The binder covers a strand-rich face of its target, UPF0235 protein A2912_02605 from Bacteria, along with the loop at one edge of that face. The surface is crowded with lysines, whose positive charges surround a smaller greasy patch of leucine, valine, phenylalanine and methionine. Polar serine, threonine and asparagine side chains line the loop side. All structures and affinity outcomes described here come from computational prediction; nothing was measured in the laboratory.

Target sequence: MDILVKVIPRSSKTEIIEQKENFLKIHLKAAPEKGKANRELINFLANHFKVAKSQIEILKGLTSKNKMIRLIKNQ

Starting binder sequence: GGPPLPEAEAEDMSGLFLEASRMLLRAEPSNPNRRLIRELRGAFERAVEELPAEEARREIERVHDRLFDRVAQVLKELERRRQ

A model of the two together, with the target as the first chain:
């Protein structure tokens, strides 16, 4: 399942502020440095969807606040 | 001034544009949405071709924001109609 994610970095709290079937708008506490923010995003989404971190893949937008994320069902 | 946007970065950003555009048209294949995509694609291509990397990133971010906002709007409207 592919999901568009808009990230607002440097927020006071990590939380979903808008959710549609294939779209998320998320506040992240992490600064926009791409390694840290991307790891925090993956951890947050894994917890939110109740899946392993390996089941969350950033398909596009590695260096952007706008991303395409894939939730993987390979077991 | 300044170096152009690295090709690998431009390719990743182009892929994001393409995937978001496909999602928009799958959700609502309309002439206004097709026109929006054409206009934003032009702005994207000009940014990559004409601007140094930092300026190109800002312009591409604006392009992606506009497209993502339209996707969110269409998805919200679809949810409303299903109720």
């Amino acid at each position: 399942m592919d999901i568009l994610v808009k990230v607002i970095p440097r927020s006071s709290k990590t939380e979903i502020i808008e959710q549609k079937e294939n779209f998320l708008k998320i506040h992240l506490k992490a600064a926009p440095e791409k390694g840290k923010a991307n790891r925090e995003l993956i951890n947050f989404l894994a917890n939110h969807f109740k899946v392993a971190k390996s089941q969350i893949e950033i398909l596009k937008g590695l260096t952007s606040k706008n991303k395409m994320i894939r939730l993987i069902k390979n077991q | 001034g300044g170096p152009p946007l690295p090709e690998a970065e431009a390719e990743d950003m182009s892929g994001l544009f393409l995937e978001a555009s496909r999602m928009l048209l799958r959700a609502e294949p309309s002439n206004p949405n097709r026109r929006l995509i054409r206009e934003l694609r032009g702005a994207f291509e000009r940014a990559v071709e004409e601007l140094p990397a930092e300026e190109a990133r800002r312009e591409i971010e604006r392009v992606h924001d506009r497209l993502f906002d339209r996707v969110a709007q269409v998805l919200k409207e679809l949810e409303r109609r299903r109720q």

The binder is a minibinder of 83 residues that meets the target through helices 1 and 3. In the starting model, helix 1 of the binder placed L16 over the target's K60, N66, K67 and M68, while M23 reached the target's L4 and N22. On helix 3, the binder's F68 covered the target's L4, V5, K6, F23 and N66. Acidic binder residues flanked this greasy center: D65 and D69 paired with the target's K6, and E61 and D65 with its K65. Each mutant below is compared with the parent sequence, meaning the best design reached by that point.

## Mutant 1: G15->Q

The first replacement was G15->Q on helix 1 of the binder. G15, having no side chain, made only slight contact with the target's K60. The mutant was expected to reduce affinity. Q15 rested more fully against K60, but the binder's F68 lost its contact with the target's K6. The added bulk of glutamine may have cost more at its neighbors than it gained locally. The parent sequence was kept.

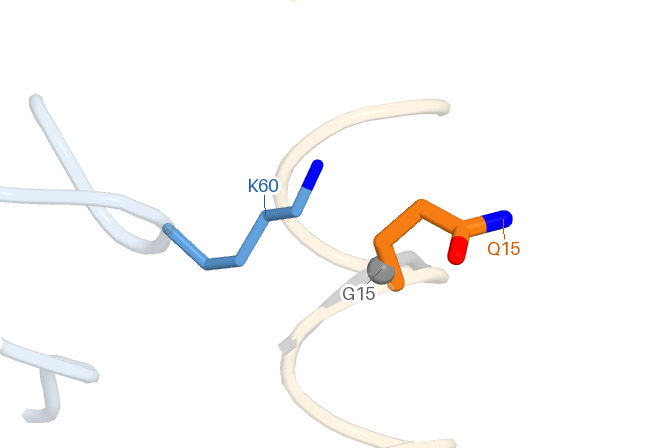
Close-up of G15->Q, with the old side chain in gray, the new one in orange and the target's K60 in blue. These views use one predicted model apiece and draw its polar contacts as dashes; only those that persist from model to model count as bonds in the text.

## Mutant 2: M23->N, E61->Q, F68->M

Three replacements were made together. In the parent sequence, M23 on helix 1 touched the target's L4 and N22. On helix 3, E61 formed a salt bridge with the target's K65, and F68 covered L4, V5, K6, F23 and N66 of the target. Predicted affinity was far lower. The model gave no reliable placement for the mutant, so its new contacts cannot be described. The set removed a greasy side chain, a negative charge and an aromatic ring, any of which may have mattered; the result does not separate them. The parent sequence was unchanged.

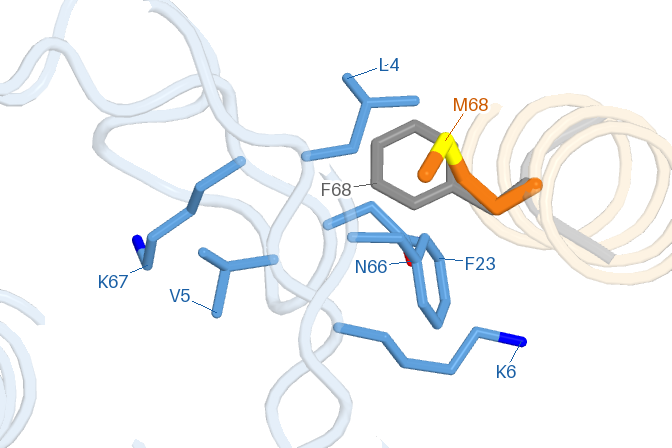
Close-up of F68->M, laid onto the pose of the earlier design, with the target's L4, V5, K6, F23, N66 and K67.

## Mutant 3: R22->K, N31->E, E50->Q

This mutant combined R22->K on helix 1 with N31->E and E50->Q on helix 2. None of the three original side chains held a steady contact with the target. Predicted affinity was about the same. The new side chains did not reach the target either, which probably explains why changes in charge at N31 and E50 made so little difference. The replacements were not carried forward.

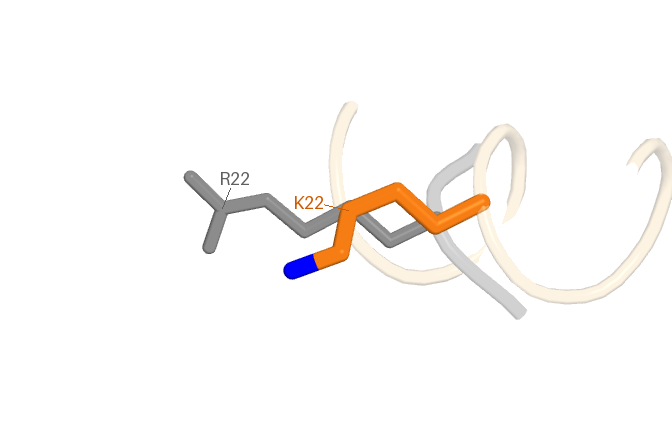
Close-up of R22->K, where no target residue lies close enough to be drawn.

## Mutant 4: M13->L

M13->L exchanged one greasy side chain for another on helix 1. M13 sat at the margin of the interface, in slight contact with the target's T63. The mutant was expected to enhance affinity. L13 made an equally light contact, now with the target's S64. So small a shift does not explain the gain. M13->L was carried forward into the parent sequence.

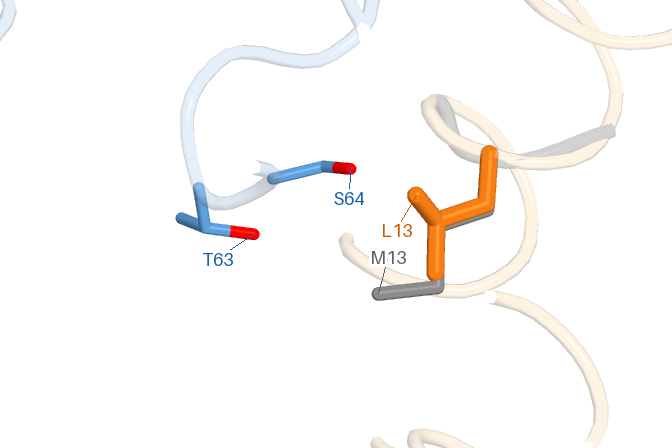
Close-up of M13->L, with the target's T63 and S64.

## Mutant 5: E61->K

On helix 3, E61->K reversed the charge of a side chain that lay against the target's K65 and formed a salt bridge with it. Predicted affinity was lower than for the parent sequence. K61 kept only light contact with the target's K65 and N66, while the binder's E79 gained a hydrogen bond to the backbone of the target's E21. The likely cause is charge: a lysine facing another lysine is repelled, where glutamate had been attracted. E61 was retained.

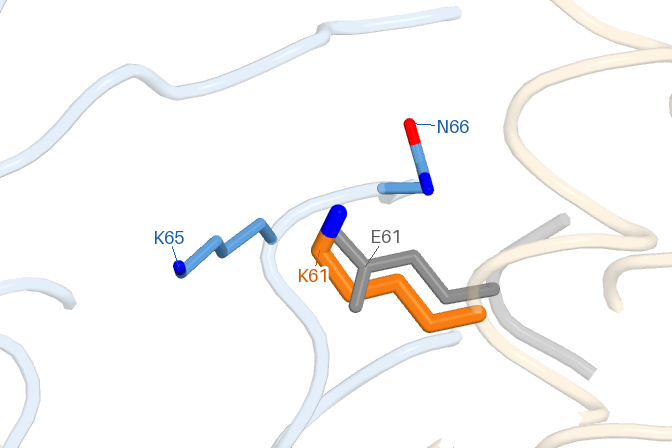
Close-up of E61->K, with the target's K65 and N66.

## Mutant 6: E61->Y, F68->M, A72->K

Three helix 3 positions changed here. E61 paired with the target's K65, F68 lay on the target's L4, V5, F23 and N66, and the small A72 rested on the target's F23. The combination was expected to reduce affinity greatly. No dependable pose was obtained, and the new contacts remain unknown. A72->K brought a further positive charge to a lysine-rich surface, while E61->Y removed a negative one, so unfavorable charge is a plausible contributor. Which replacement did the most damage cannot be told. None was kept.

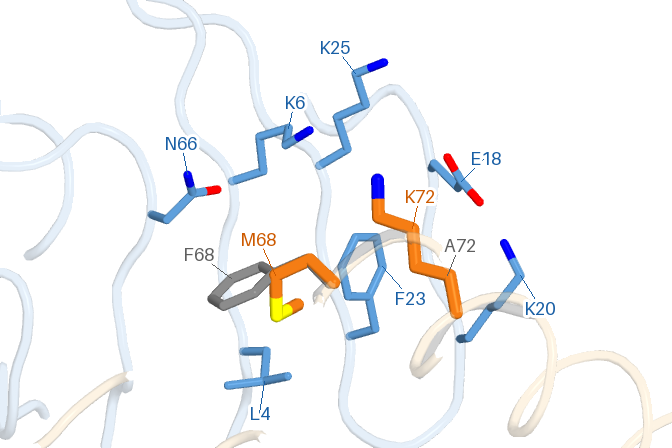
Close-up of F68->M and A72->K, laid onto the pose of the earlier design, with the target's L4, K6, E18, K20, F23, K25 and N66.

## Mutant 7: H64->E, D65->F, E79->D

This mutant also altered helix 3 at three places. In the parent sequence, H64 lay against the target's N66, D65 formed a salt bridge with the target's K6 and a hydrogen bond to N66, and E79 lightly touched the target's K20. Predicted affinity fell by a large margin. E64 formed hydrogen bonds to the target's S64 and N66, and the binder's E9 and D12 gained contacts with T63 of the target. Against this, F65 only grazed the target's K6, the binder's D69 lost its salt bridge with that lysine, and the binder's F68 lost contact with the target's F23. D79 stayed in light contact with K20 and also came near the target's E21. Losing negative charge beside K6 is a likely part of the problem, although the three replacements were not tested apart. The parent sequence stood.

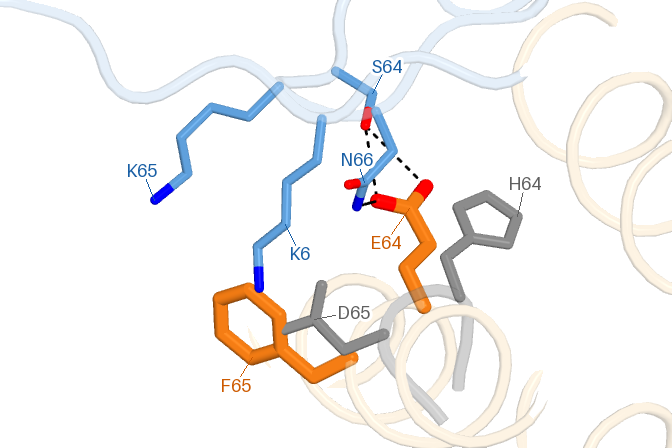
Close-up of H64->E and D65->F, with the target's K6, S64, K65 and N66.

## Mutant 8: H64->L

Here H64->L was made alone. The histidine, on helix 3 of the binder, lay against the target's N66. Predicted affinity was higher. L64 kept the contact with N66, and two neighbors gained: the binder's E9 now rested on the target's T63, and the binder's E61 formed a hydrogen bond to the target's S64. A compact greasy side chain may simply fit this spot better than a polar ring. H64->L joined M13->L in the parent sequence.

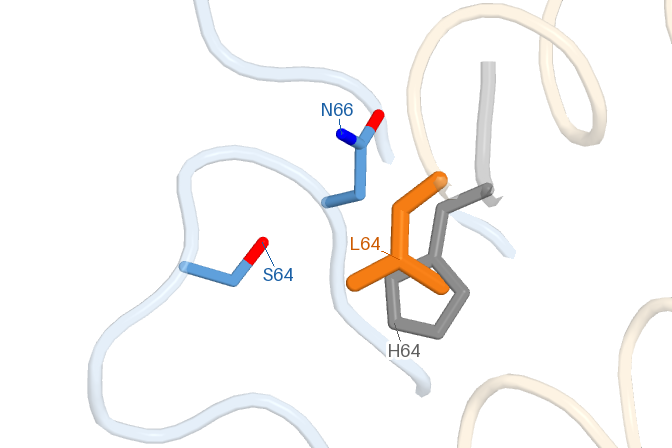
Close-up of H64->L, with the target's S64 and N66.

## Mutant 9: E9->K, L16->A, D69->Q

Two replacements on helix 1 were joined by one on helix 3. E9 held the target's T63 through a hydrogen bond and close contact, L16 covered the target's K60, N66, K67 and M68, and D69 formed a salt bridge with the target's K6. The mutant was expected to reduce affinity severely. Its pose was too uncertain for new contacts to be read. Greasy bulk and two negative charges had been removed together, and a positive charge added, all of which plausibly suit this lysine-rich surface poorly. Their separate effects are unknown, and the parent sequence was kept.

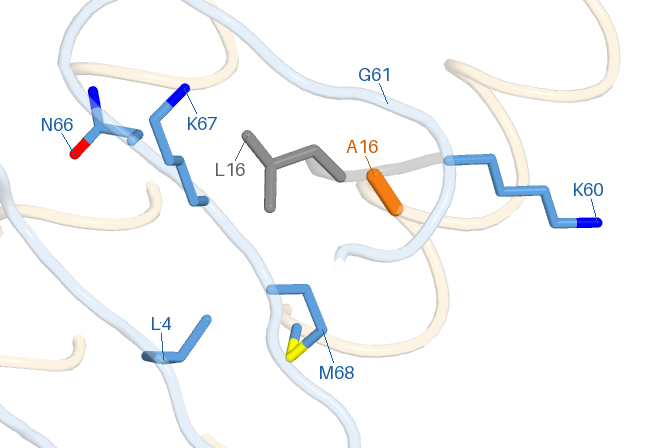
Close-up of L16->A, with the target's L4, K60, G61, N66, K67 and M68.

## Mutant 10: K76->R

K76->R preserved the positive charge at a helix 3 position where lysine lay against the target's K20. Predicted affinity barely differed from that of the parent sequence. R76 turned to the target's E18 and formed a salt bridge with it, and the binder's L75 gained contact with the target's F23. Arginine and glutamate attract, but the new pairing replaced the contact with K20, which may be why little changed overall. The replacement was not adopted at this stage.

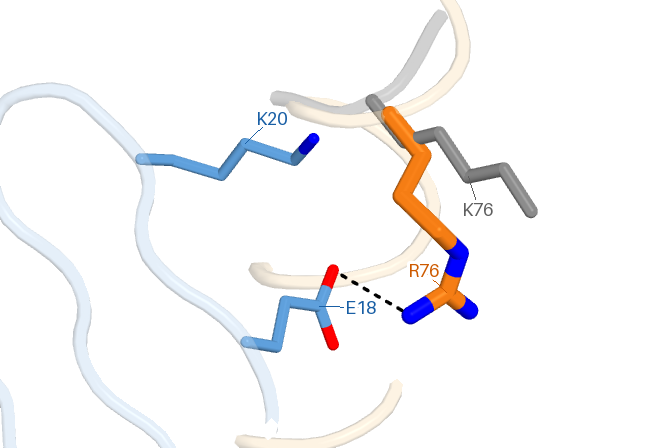
Close-up of K76->R, with the target's E18 and K20.

## Mutant 11: L13->Y

The next replacement, L13->Y, returned to helix 1. L13 lightly touched the target's G61, T63 and S64. The mutant had lower predicted affinity. Y13 still brushed T63 and S64, but the binder's E9 lost its hold on the target's T63, and the binder's E61 lost its hydrogen bond to the backbone of the target's K65. The larger aromatic side chain may have crowded this edge. L13 was retained.

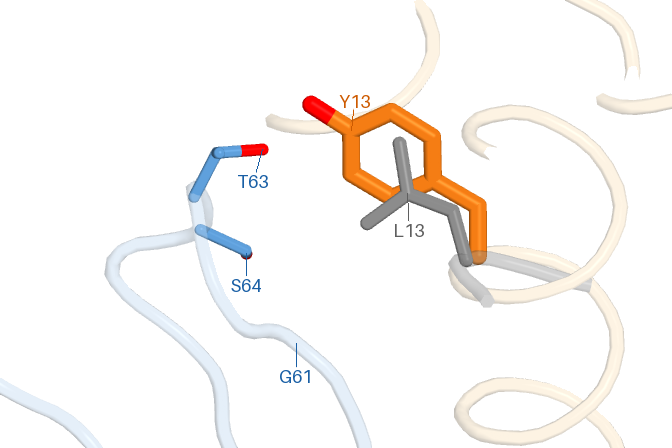
Close-up of L13->Y, with the target's G61, T63 and S64.

## Mutant 12: A20->G, E61->N, L75->A

One helix 1 replacement was combined with two on helix 3. A20 made slight contact with the target's L4. E61 held the target's S64 and K65, including a hydrogen bond to the backbone of K65, and L75 lay on the target's K20. A large loss of affinity was predicted. G20 and A75 touched the same target residues as before, whereas N61 kept only light contact with K65 and N66. The shorter, uncharged asparagine offers the likeliest explanation, but the smaller side chains at positions 20 and 75 may also have contributed. The parent sequence was unchanged.

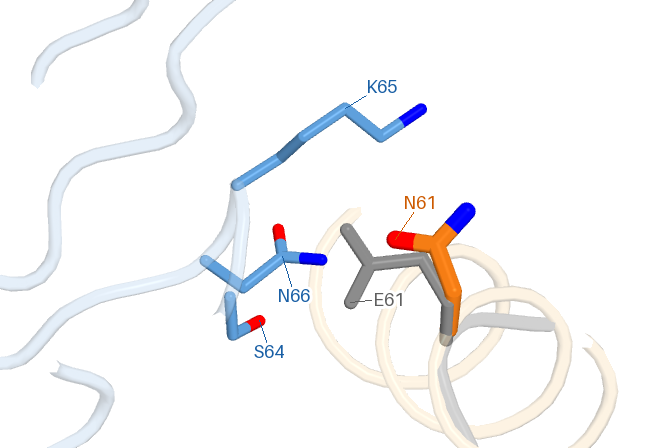
Close-up of E61->N, with the target's S64, K65 and N66.

## Mutant 13: L13->Y, E61->D, L75->A

L13->Y appeared again, now with E61->D and L75->A. The original side chains touched the target's loop (L13), its S64 and K65 (E61), and its K20 (L75). Predicted affinity was much lower than for the parent sequence. D61 formed a salt bridge with the target's K65 but lost S64, and the binder's E9 again lost T63 of the target. Y13 and A75 kept light contact with the loop and contact with K20, respectively. Aspartate has the same charge as glutamate but is shorter, which may account for its reduced reach. L13->Y had been unfavorable alone, so the loss cannot be assigned to E61->D. None of the three was kept.

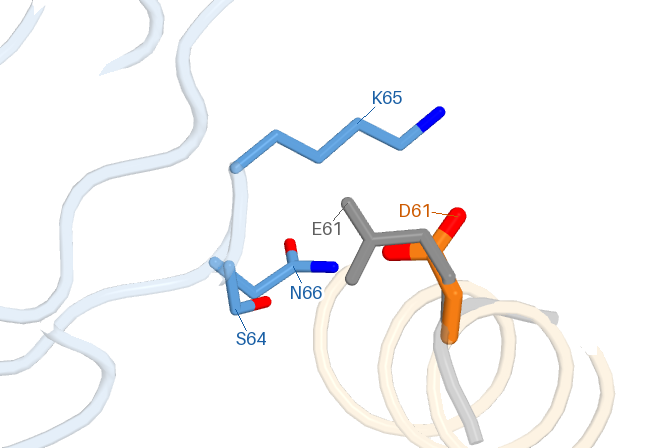
Close-up of E61->D, with the target's S64, K65 and N66.

## Mutant 14: E19->G

E19->G removed a whole side chain from helix 1, one that lay against the target's M68. The effect on predicted affinity was negligible. G19 still came near M68, though only lightly. The glutamate therefore seems to have contributed little, perhaps because a charged group gains little from a greasy methionine. E19 stayed in the parent sequence.

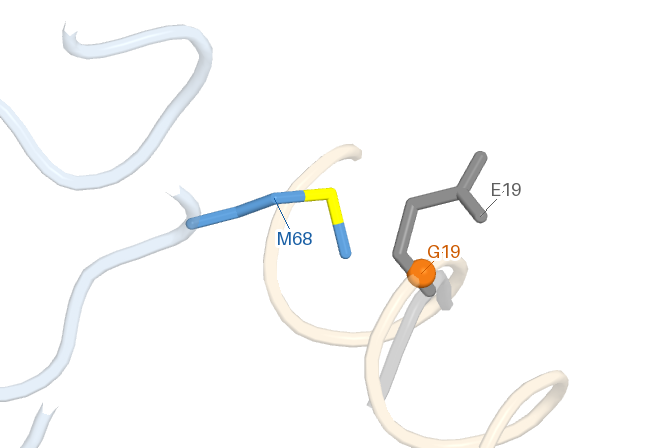
Close-up of E19->G, with the target's M68.

## Mutant 15: M23->L, D65->T, D69->W

This set changed helix 1 at M23 and helix 3 at D65 and D69. M23 touched the target's L4 and N22; D65 formed salt bridges with the target's K6 and K65 and a hydrogen bond to N66; D69 formed a salt bridge with K6. The mutant was expected to reduce affinity. L23 kept L4 but not N22, T65 kept only the hydrogen bond to N66, and W69 had no steady contact with the target. The binder's E19 gained contact with the target's K60. Loss of both acidic partners for K6 is a reasonable explanation, with M23->L an untested contributor. The parent sequence was retained.

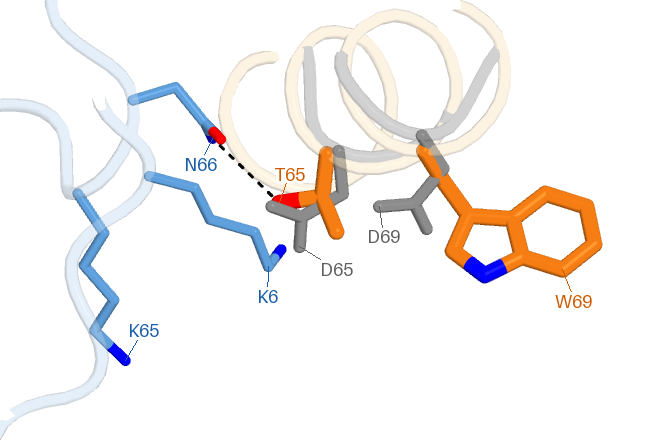
Close-up of D65->T and D69->W, with the target's K6, K65 and N66.

## Mutant 16: L16->Y

L16->Y placed an aromatic side chain at the helix 1 position that covered the target's K60, N66, K67 and M68. Predicted affinity was lower. Y16 touched the target's L4, N66 and K67 but no longer K60 or M68. Neighbors moved too: the binder's F68 exchanged N66 and K67 for K25, L75 exchanged K20 for F23, and K76 gained E18. Tyrosine's larger, more polar side chain probably fitted less well beside M68. L16 was kept.

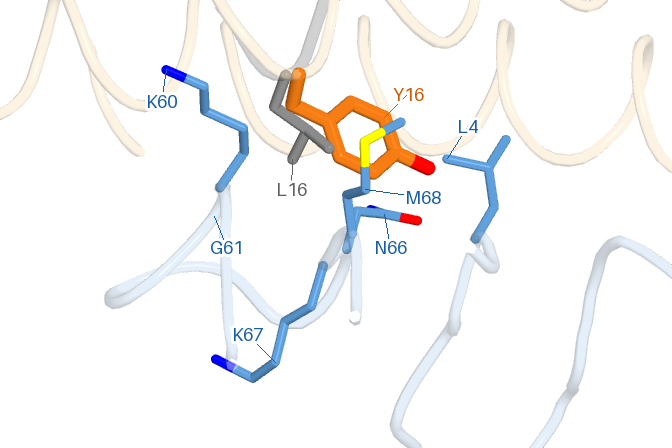
Close-up of L16->Y, with the target's L4, K60, G61, N66, K67 and M68.

## Mutant 17: L64->Y

At the helix 3 position already changed from histidine, L64->Y was made alone. L64 lay against the target's N66. The replacement was expected to reduce affinity by a wide margin. Y64 still rested on N66, but the binder's E61 lost its contacts with the target's S64 and its hydrogen bond to the backbone of K65. The extra size of tyrosine may have disturbed that neighbor. L64 remained.

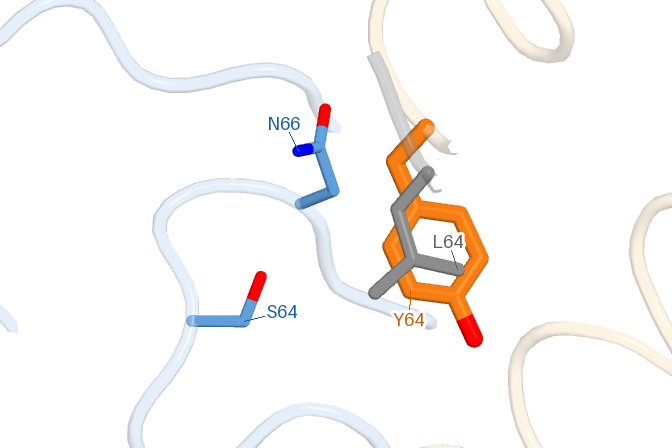
Close-up of L64->Y, with the target's S64 and N66.

## Mutant 18: M23->F, A72->L, K76->R

Three replacements were again combined. M23 on helix 1 touched the target's L4 and N22; on helix 3, A72 rested on the target's F23 and K76 on its K20. Predicted affinity was higher than for the parent sequence. F23 of the binder kept both L4 and N22, L72 reached the target's E18 as well as F23, and R76 formed a salt bridge with E18, despite lying near the like-charged K25. The binder's V71 and L75 also gained contact with the target's F23. More greasy surface around that phenylalanine is a likely benefit. K76->R had made little difference alone, but the shares of the other two replacements, or of the combination, remain unresolved. All three were carried forward.

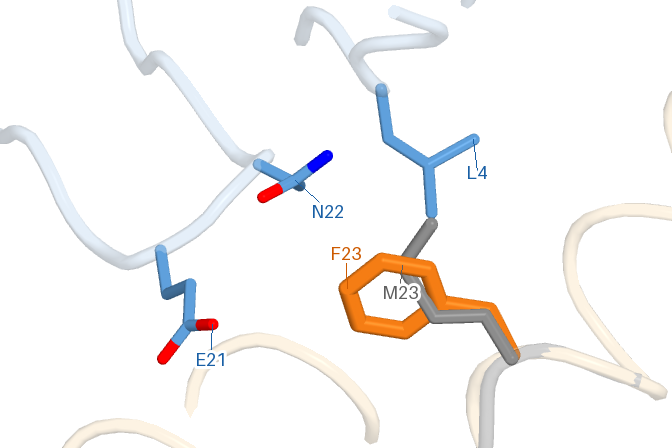
Close-up of M23->F, with the target's L4, E21 and N22.

## Mutant 19: E19->D

E19->D shortened the helix 1 side chain that lay against the target's M68 while keeping its charge. Predicted affinity was practically unchanged. D19 still touched M68 and added a salt bridge with the target's K60. Opposite charges attract, yet this pairing brought no visible gain, and the contacts do not explain why. E19 was retained.

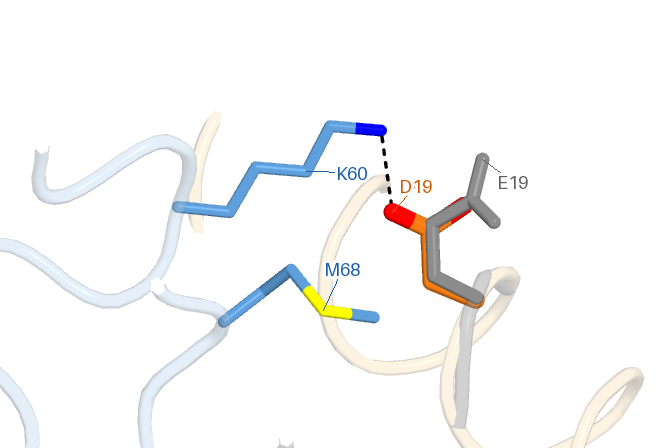
Close-up of E19->D, with the target's K60 and M68.

## Final design

The best design overall was the parent sequence established by mutant 18. It carried M13->L, M23->F, H64->L, A72->L and K76->R, and its predicted affinity was far higher than that of the starting design.

Final binder sequence: GGPPLPEAEAEDLSGLFLEASRFLLRAEPSNPNRRLIRELRGAFERAVEELPAEEARREIERVLDRLFDRVLQVLRELERRRQ

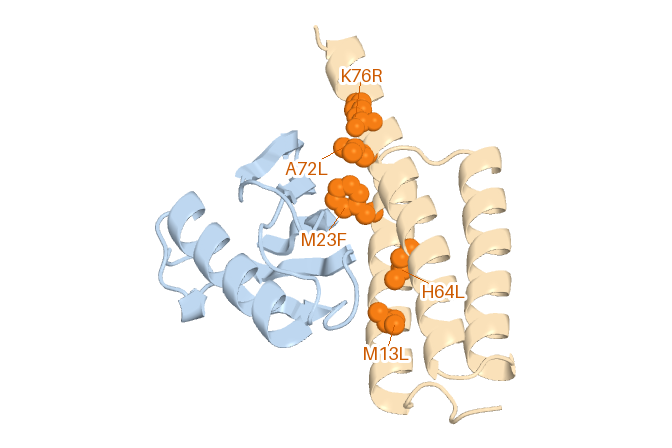
The whole final complex, with the target in pale blue, the binder in pale orange and the side chains that differ from the start shown as orange spheres.

## What this target wants from a binder

The predictions favored a greasy center framed by negative charge. At the center, the binder's L16 and F68 covered the target's L4, F23, N66 and M68. Tyrosine at position 16 was unfavorable alone; alanine there, and methionine at position 68, appeared only in losing combinations. Phenylalanine at position 23 and leucine at position 72 belonged to a successful set, so both are reasonable choices, though neither was proven alone. Leucine at position 75 is best kept, with the caution that alanine there was tested only alongside other replacements.

Around that center, the target's lysines favored acidic partners. Glutamate at position 61 had the strongest support: lysine was unfavorable alone, and every other substitute tried there belonged to a losing combination. D65 and D69, facing the target's K6, should probably stay acidic, although their replacements were never isolated.

At the loop edge, leucine was favored at positions 13 and 64, and tyrosine was unfavorable at both. G15 is better left small. Position 19 tolerated glycine and aspartate, and position 76 accepted lysine or arginine, so these offer freedom more than gain. What the predictions advise against is positive charge facing the target's K65, oversized side chains at the loop edge, and the loss of greasy bulk or acidic groups from the positions that hold the center.